Student: The target is a YgjP-like metallopeptidase domain-containing protein: MKKSATPDWEPLEETVPFDLFKAEVQAWAQRLEVTPHEIHLRPMKRKWASCSSRGRLTFDTELLRQPAEFRREVIVHELLHLKVPNHGPLFKALLRAYLASDS

The starting binder is a nanobody, numbered sequentially along its chain: QVQLVESGGGSVQAGGSLRLSCAASGNFDILDSMGWFRQAPGKEREGVAALYTVSGTTYYADSVKGRFTVSLDNAKNTVYLQMNSLKPEDTALYYCAAATDLLKIAQLRAEDYEYWGQGTQVTVSA

Predicted complex (target, then binder):
């Protein structure tokens, strides 16, 4: 059995940005030496991302339409919470260091 | 706790320039975003420009792109709004605002900003 006769794609495809986004998250996770339990993309009303206590990361689908620099900041910010729980001066110093080294 | 104090407002003729300043005092290190909003008479408050304090990523309302520049001086805990090529429609009360968690902020949406200054008036004459 094989290929369907019905096209399964549309000109307004979000699948490619979705797959690329997940690959970007995984690449950053490896670089930060953290291991998120799960990575999800879902519509969110009042946040760009959230992290459960068990390491499930959820990102807003709207993030896929933001500038790449901002998307990178959100990804690194969320992953860094797995490494540095307090959002204080150390957190911000590390965030700046990781984002600067990538440019 | 953070306090925001704006300055630099005033009157100018169309085509002129002004620079607004917003000094933050208190626990500046907790802020992820600072920005500028404005409210013209009879209108709702609207976002003008904002930045994220770590990456330096900036966002501008379409009506001010190319004319306004938001910037941050980390040493002084001060955000600036350089306003060039001013138009009468830029006349408004300009507010500085700040937020603690970038993960909870939509671009230029006032509801997501937690700290607010008292505002500084900008008046642009035709």
């Amino acid at each position: 059995m094989k290929k369907s006769a019905t096209p399964d794609w549309e000109p307004l495809e979000e699948t490619v940005p979705f797959d690329l986004f997940k690959a970007e998250v995984q690449a950053w996770a490896q670089r930060l030496e953290v291991t998120p339990h799960e990575i999800h993309l879902r519509p969110m009303k009042r946040k760009w991302a959230s992290c459960s206590s068990r390491g499930r990361l959820t990102f807003d689908t709207e993030l896929l339409r933001q500038p790449a620099e901002f998307r990178r900041e959100v990804i690194v910010h969320e992953l860094l919470h797995l490494k540095v729980p307090n959002h204080g001066p150390l957190f911000k110093a590390l965030l700046r260091a990781y984002l600067a080294s990538d440019s | 706790q953070v306090q925001l104090v704006e300055s630099g407002g005033g009157s100018v003729q169309a085509g002129g320039s002004l620079r607004l300043s917003c000094a933050a005092s208190g626990n500046f290190d907790i802020l992820d975003s600072m920005g500028w909003f404005r409210q013209a008479p009879g209108k709702e408050r609207e976002g003008v420009a904002a930045l994220y304090t770590v990456s330096g990523t900036t966002y501008y309302a379409d009506s001010v792109k190319g004319r306004f520049t938001v910037s941050l001086d980390n040493a002084k805990n001060t955000v600036y709004l350089q306003m060039n090529s001013l138009k009468p429609e830029d006349t408004a009360l300009y507010y500085c605002a700040a937020a603690t968690d970038l993960l909870k902020i939509a671009q230029l949406r006032a509801e997501d900003y937690e700290y607010w200054g008292q505002g500084t008036q900008v008046t642009v004459s035709a």

Where do they meet?

Tutor: The target offers a positively charged loop running from M44 to W48, with D60 on a nearby strand, a helix bearing F70, E73, V74 and H77, and a stretch from H87 to R96. All structures and effects here are model predictions, untested by experiment.

Student: Does L31R, in CDR1, strengthen the predicted hold on the target?

Tutor: Yes, greatly, and this mutant becomes the current lead. L31's backbone hydrogen-bonds to target K92, whereas R31 only grazes target H87. Elsewhere, binder D32 settles against target H77, and binder Y52 and N74 gain hydrogen bonds to target W48 and R96, though binder L103 loses some contacts. The benefit may come from this resettling, since arginine itself touches so little.

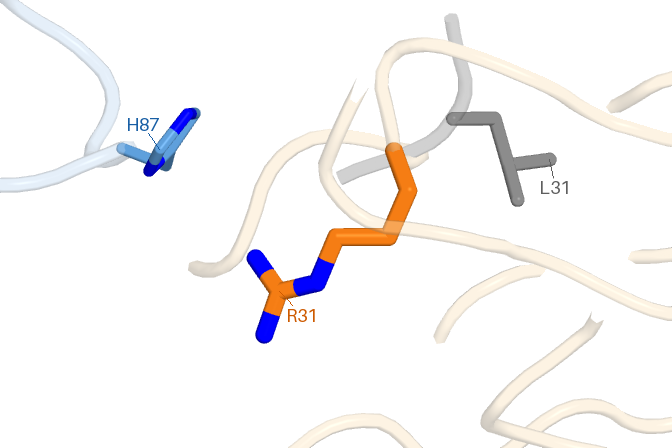
L31R is shown near target H87, with the old side chain gray, the new one orange and target residues blue. Throughout, dashed lines are the polar contacts of just the one model drawn; the text counts only contacts that most of the models share.

Student: Is I30Q in CDR1, with L103D and K104I in CDR3, a predicted gain or loss?

Tutor: Seemingly a large loss, with no reliable pose. In the current lead, I30 brushes target K92 and L103's backbone bonds to target W48. K104 does much more, hydrogen-bonding to the target backbone at M44 and R46, lying along R46 to W48, and forming a salt bridge with D60. Isoleucine cannot supply that charge, but the blame could be shared.

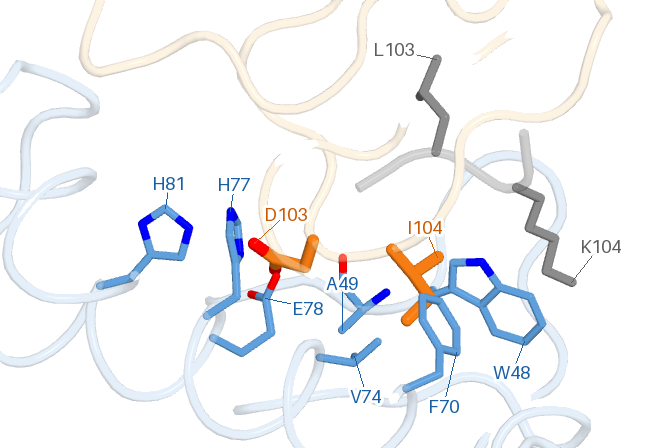
K104I and L103D are laid onto the earlier pose, near target W48, H77 and E78.

Student: Is D29W with L102D bad news for predicted binding?

Tutor: Yes, it suffers badly, and no dependable pose emerges. Binder D29 normally rests on target P89, while L102 pairs its backbone with target W48 and nestles against V74 and H77. Burying a charge there is plausibly costly, though the bulky tryptophan may contribute.

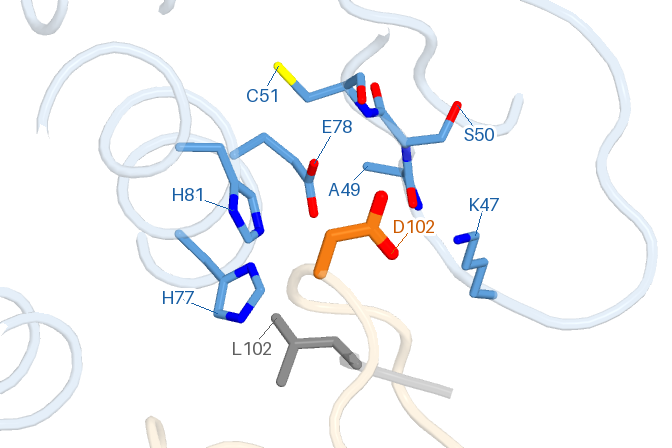
L102D is laid onto the earlier pose, near target K47, H77 and E78.

Student: K104M with D112W, both in CDR3, would impair predicted recognition. True?

Tutor: True, severely, and the binder's placement becomes uncertain. The edits remove the charges behind binder K104's salt bridge to target D60 and binder D112's to target R46. Methionine resembles lysine in length but cannot pair with an acid. This mutant cannot separate the two effects.

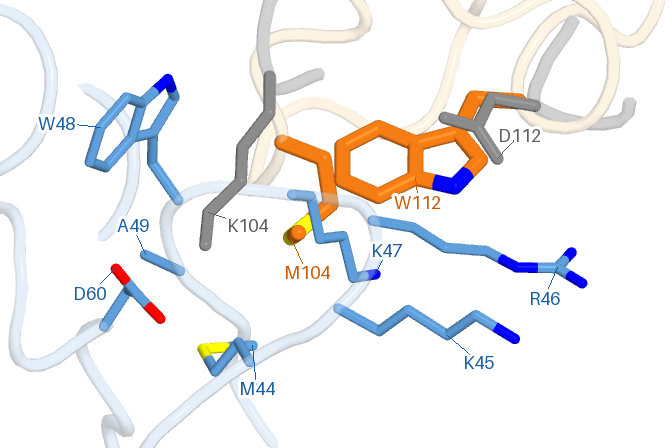
K104M and D112W are laid onto the earlier pose, near target R46, W48 and D60.

Student: Does D101N, in CDR3, tighten the modelled grip?

Tutor: No, predicted binding weakens. Asparagine still touches target K47 but loses aspartate's salt bridge to it, and binder L103's backbone bond to target W48 also goes. The side chains are similar in shape, so negative charge probably matters here.

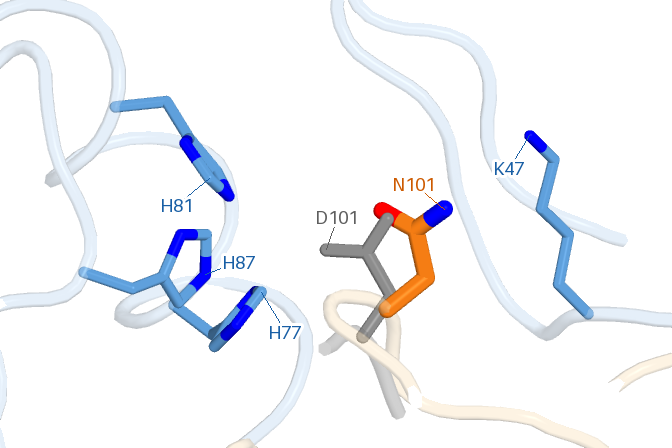
D101N is shown with target K47, H77 and H87.

Student: Would you call D29Y with I30S a predicted gain or loss?

Tutor: Seemingly neither, so the current lead stays. Binder position 29 moves from target P89 to G88. S30 pairs its backbone with target H87, where I30 only skimmed K92. This part of CDR1 appears able to exchange contacts at little cost.

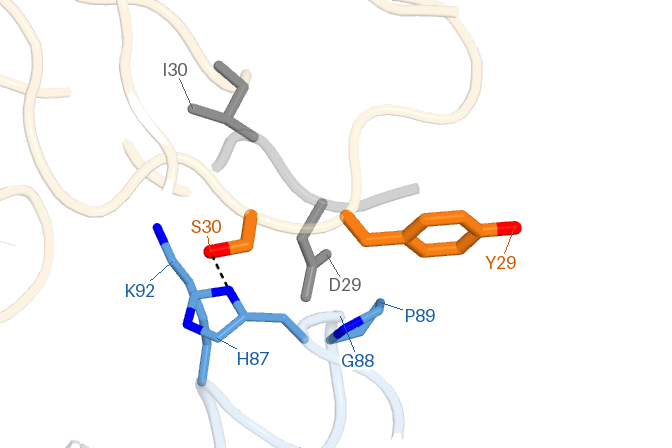
D29Y and I30S are shown with target H87, G88, P89 and K92.

Student: Is L103S bad news in the model?

Tutor: Yes, predicted binding drops sharply. L103's backbone bond to target W48 disappears, and serine makes only glancing contact. Binder T100, D101 and D112 also lose packing on target H87, K47 and R46, respectively. A hydrophobic side chain here may hold CDR3 in shape.

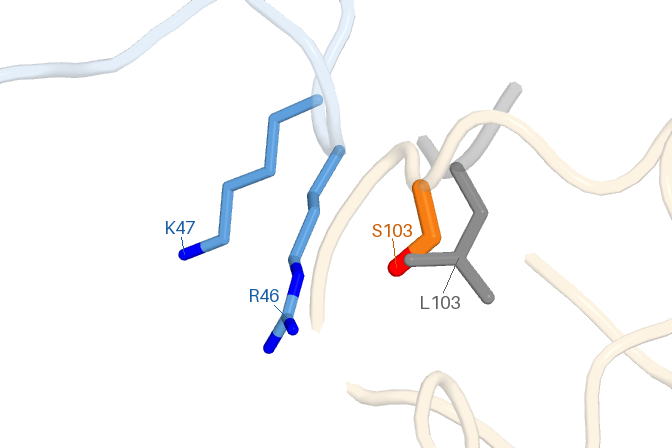
L103S is shown beside target R46 and K47.

Student: I30Y, T100E and K104A together would impair predicted recognition. True?

Tutor: True, heavily, and the model finds no convincing pose. In the current lead, I30 lightly touches target K92 and T100 leans on target H87. Alanine has neither K104's reach along the target loop nor its charge for D60, which is a likely cause, though none of the edits is isolated.

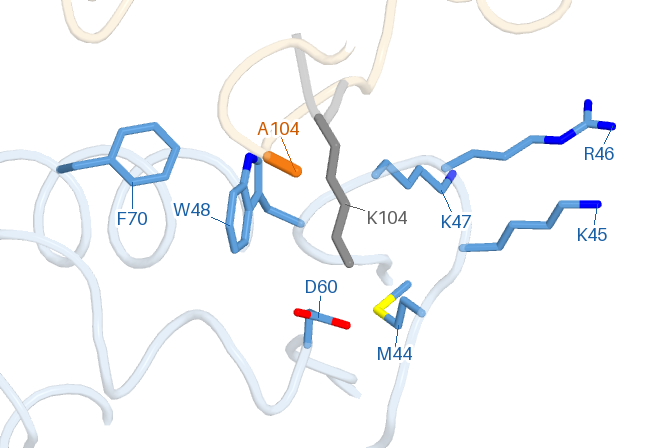
K104A is laid onto the earlier pose, near target M44, R46, W48 and D60.

Student: Does S55I in CDR2, with K104R, strengthen predicted binding?

Tutor: No, it gets much weaker. Isoleucine trades S55's hydrogen bond to target E73 for packing on F70 and E73. Arginine keeps the salt bridge to target D60 but loses lysine's bond to the M44 backbone. Preserving the charge is evidently not enough for this pair, and either edit could be responsible.

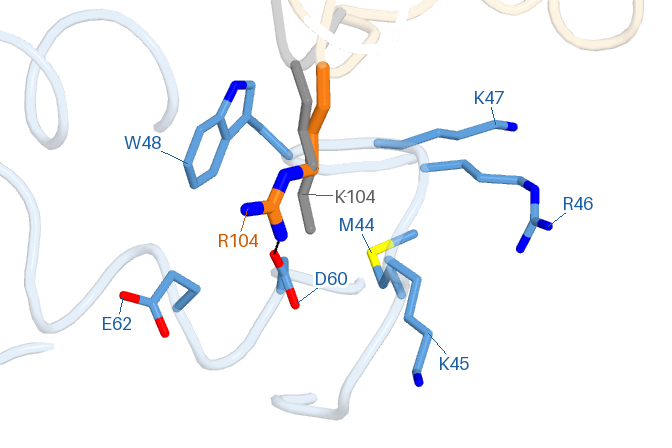
K104R is shown with target M44, R46, W48 and D60.

Student: Is S55H alone a gain or a loss, as computed?

Tutor: Seemingly a loss. Histidine lies against target F70 and E73 and bonds to E73 through backbone, replacing serine's side-chain hydrogen bond. A small hydroxyl probably suits that acid better than added bulk.

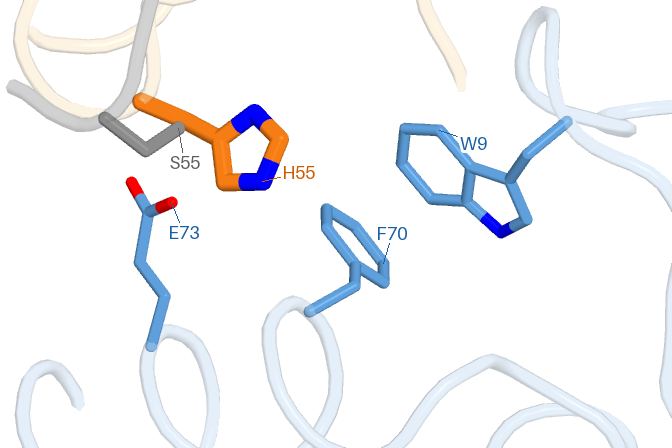
S55H is shown with target W9, F70 and E73.

Student: Are D101E, A106S and Q107R, all in CDR3, bad news for predicted binding?

Tutor: No, they are neutral, and none is kept. E101 preserves the salt bridge to target K47, and position 106 still has no steady contact. R107 bonds to the backbone of target K45, which glutamine only brushed, but binder D112 loses its salt bridge to target R46. These changes may cancel.

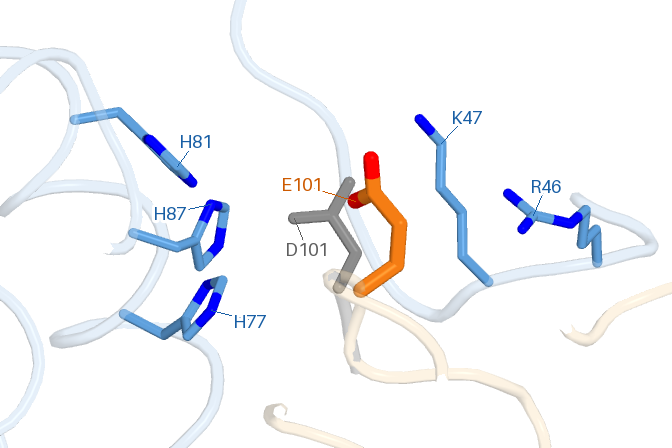
D101E is shown with target R46, K47 and H87.

Student: T57R in CDR2, with D101E and L103V, would impair predicted recognition. True?

Tutor: Not true; it is expected to improve, making this the current lead. R57 rests on target F70, where threonine hardly reached E73. E101 touches target K47, here without a salt bridge, and V103 swaps leucine's backbone bond to target W48 for packing on R46. Binder E114 replaces D112 as R46's salt-bridge partner, and binder R109 no longer crowds that like charge. Relief of repulsion may help, but no single edit can claim the credit.

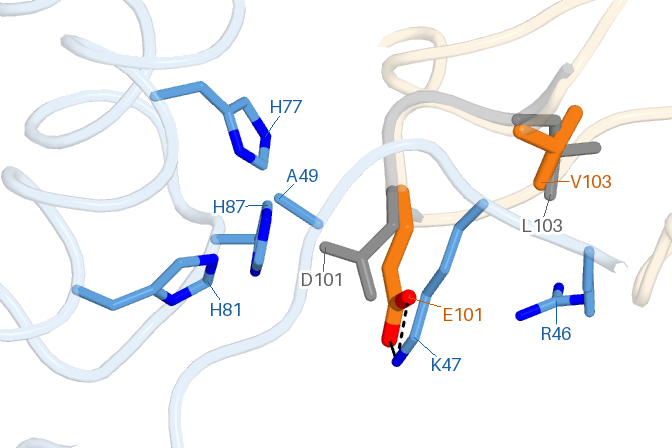
D101E and L103V are shown with target R46, K47 and H87.

Student: Does R31I with D32F, in CDR1, strengthen the predicted hold?

Tutor: Yes, and this mutant becomes the current lead. D32 hydrogen-bonds to target H77 and H87, whereas F32 fits against both and extends to F91, K92 and L95. I31 replaces arginine's faint contacts with a backbone bond to target K92. An aromatic ring plausibly suits this partly hydrophobic patch, although the two edits act together.

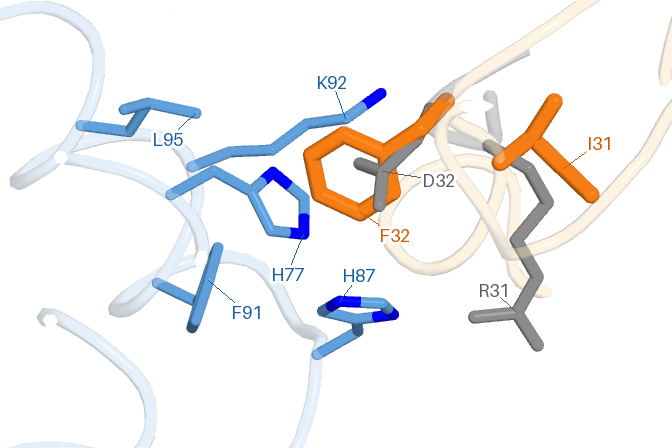
D32F and R31I are shown with target H77, H87, F91, K92 and L95.

Student: Is I30L with T53V and V54I a predicted gain or loss?

Tutor: Seemingly a wash, so the current lead stands. L30 touches target H87 just as isoleucine does. In CDR2, valine lacks the hydroxyl for T53's bond to target K92, while I54 extends valine's packing on target K92 and L95 to R96. The extra packing may offset the lost bond.

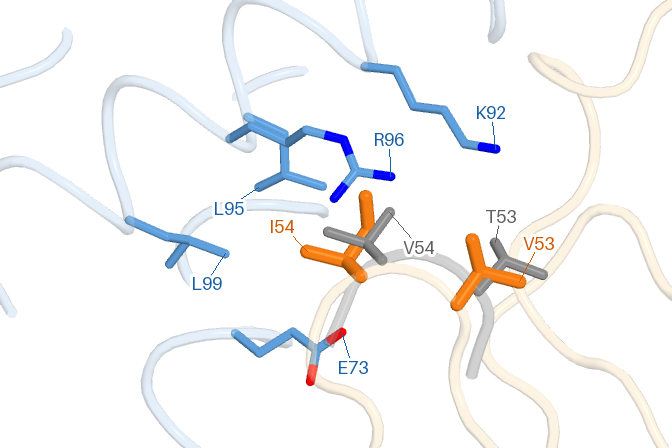
V54I and T53V are shown with target K92, L95 and R96.

Student: Is the CDR3 combination L102N, K104W and R109L bad news for modelled binding?

Tutor: Yes, it suffers greatly, and the pose shifts. N102 hydrogen-bonds to target H77 but gives up leucine's packing and its backbone pairing with W48. W104 leaves target M44, R46 and D60 to sit against W48, V74 and H77. L109 loses arginine's bond to target K45. New binder contacts near the target's N-terminus apparently cannot compensate for releasing the loop.

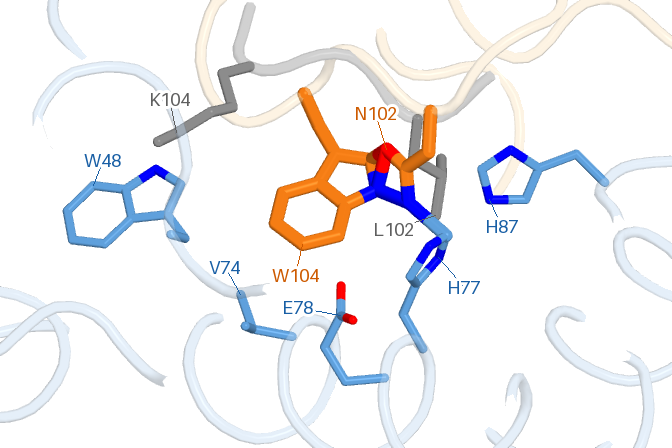
K104W and L102N are shown with the old binder laid onto the new pose, near target W48, V74 and H77.

Student: F32Y with Y52L would impair predicted recognition. True?

Tutor: True, markedly. Y32 keeps most of phenylalanine's contacts but loses target L95. In CDR2, leucine still meets target F70 but forfeits Y52's packing on W9 and hydrogen bond to W48. Removing a useful hydroxyl, or adding one beside a hydrophobic patch, could each explain it.

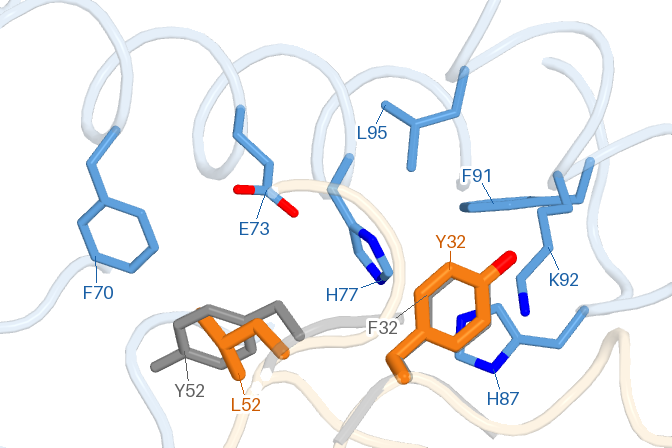
F32Y and Y52L are shown with target F70, H77, F91 and L95.

Student: Does L102T with D112W strengthen predicted binding?

Tutor: No, it stays roughly where it was, and neither edit is kept. T102 retains the backbone pairing with target W48 but packs on F70 instead of V74 and H77. W112 keeps aspartate's backbone bond to target R46 and also covers K45, which binder R109 releases. This tolerance suggests K104M drove the earlier loss with D112W, though the backgrounds differ.

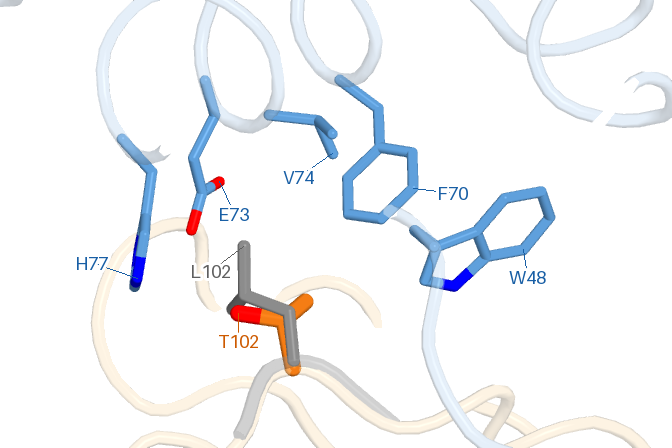
L102T is shown with target W48, F70, V74 and H77.

Student: Which design is best overall?

Tutor: The current lead, predicted to bind far better than the start. Its net edits are L31I, D32F, T57R, D101E and L103V: QVQLVESGGGSVQAGGSLRLSCAASGNFDIIFSMGWFRQAPGKEREGVAALYTVSGRTYYADSVKGRFTVSLDNAKNTVYLQMNSLKPEDTALYYCAAATELVKIAQLRAEDYEYWGQGTQVTVSA

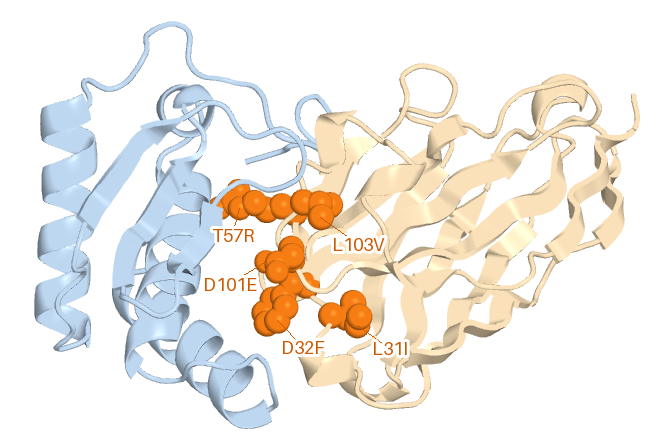
The whole final complex shows the target pale blue, the binder pale orange and side chains that differ from the start as orange spheres.

Student: What does this target want from a binder?

Tutor: The predictions favor a CDR3 fastened along the target's M44 to W48 loop. Keep binder K104 reaching target D60, since every mutant replacing it fares much worse, though always alongside other edits. They also favor an acid at binder 101 beside target K47, leucine or threonine at 102 with its backbone paired to W48, and a hydrophobic residue at 103.

In the other loops, they favor binder F32 against target H77, H87, F91 and L95, Y52 spanning target W9, W48 and F70, and a small serine at 55 for target E73. Binder R57 lies on target F70 and pairs with E69 in the final model. Binder positions 29, 30 and 112 look more forgiving. Avoid neutralizing 101, placing aspartate at 102, making 103 small and polar, or adding bulk at 55.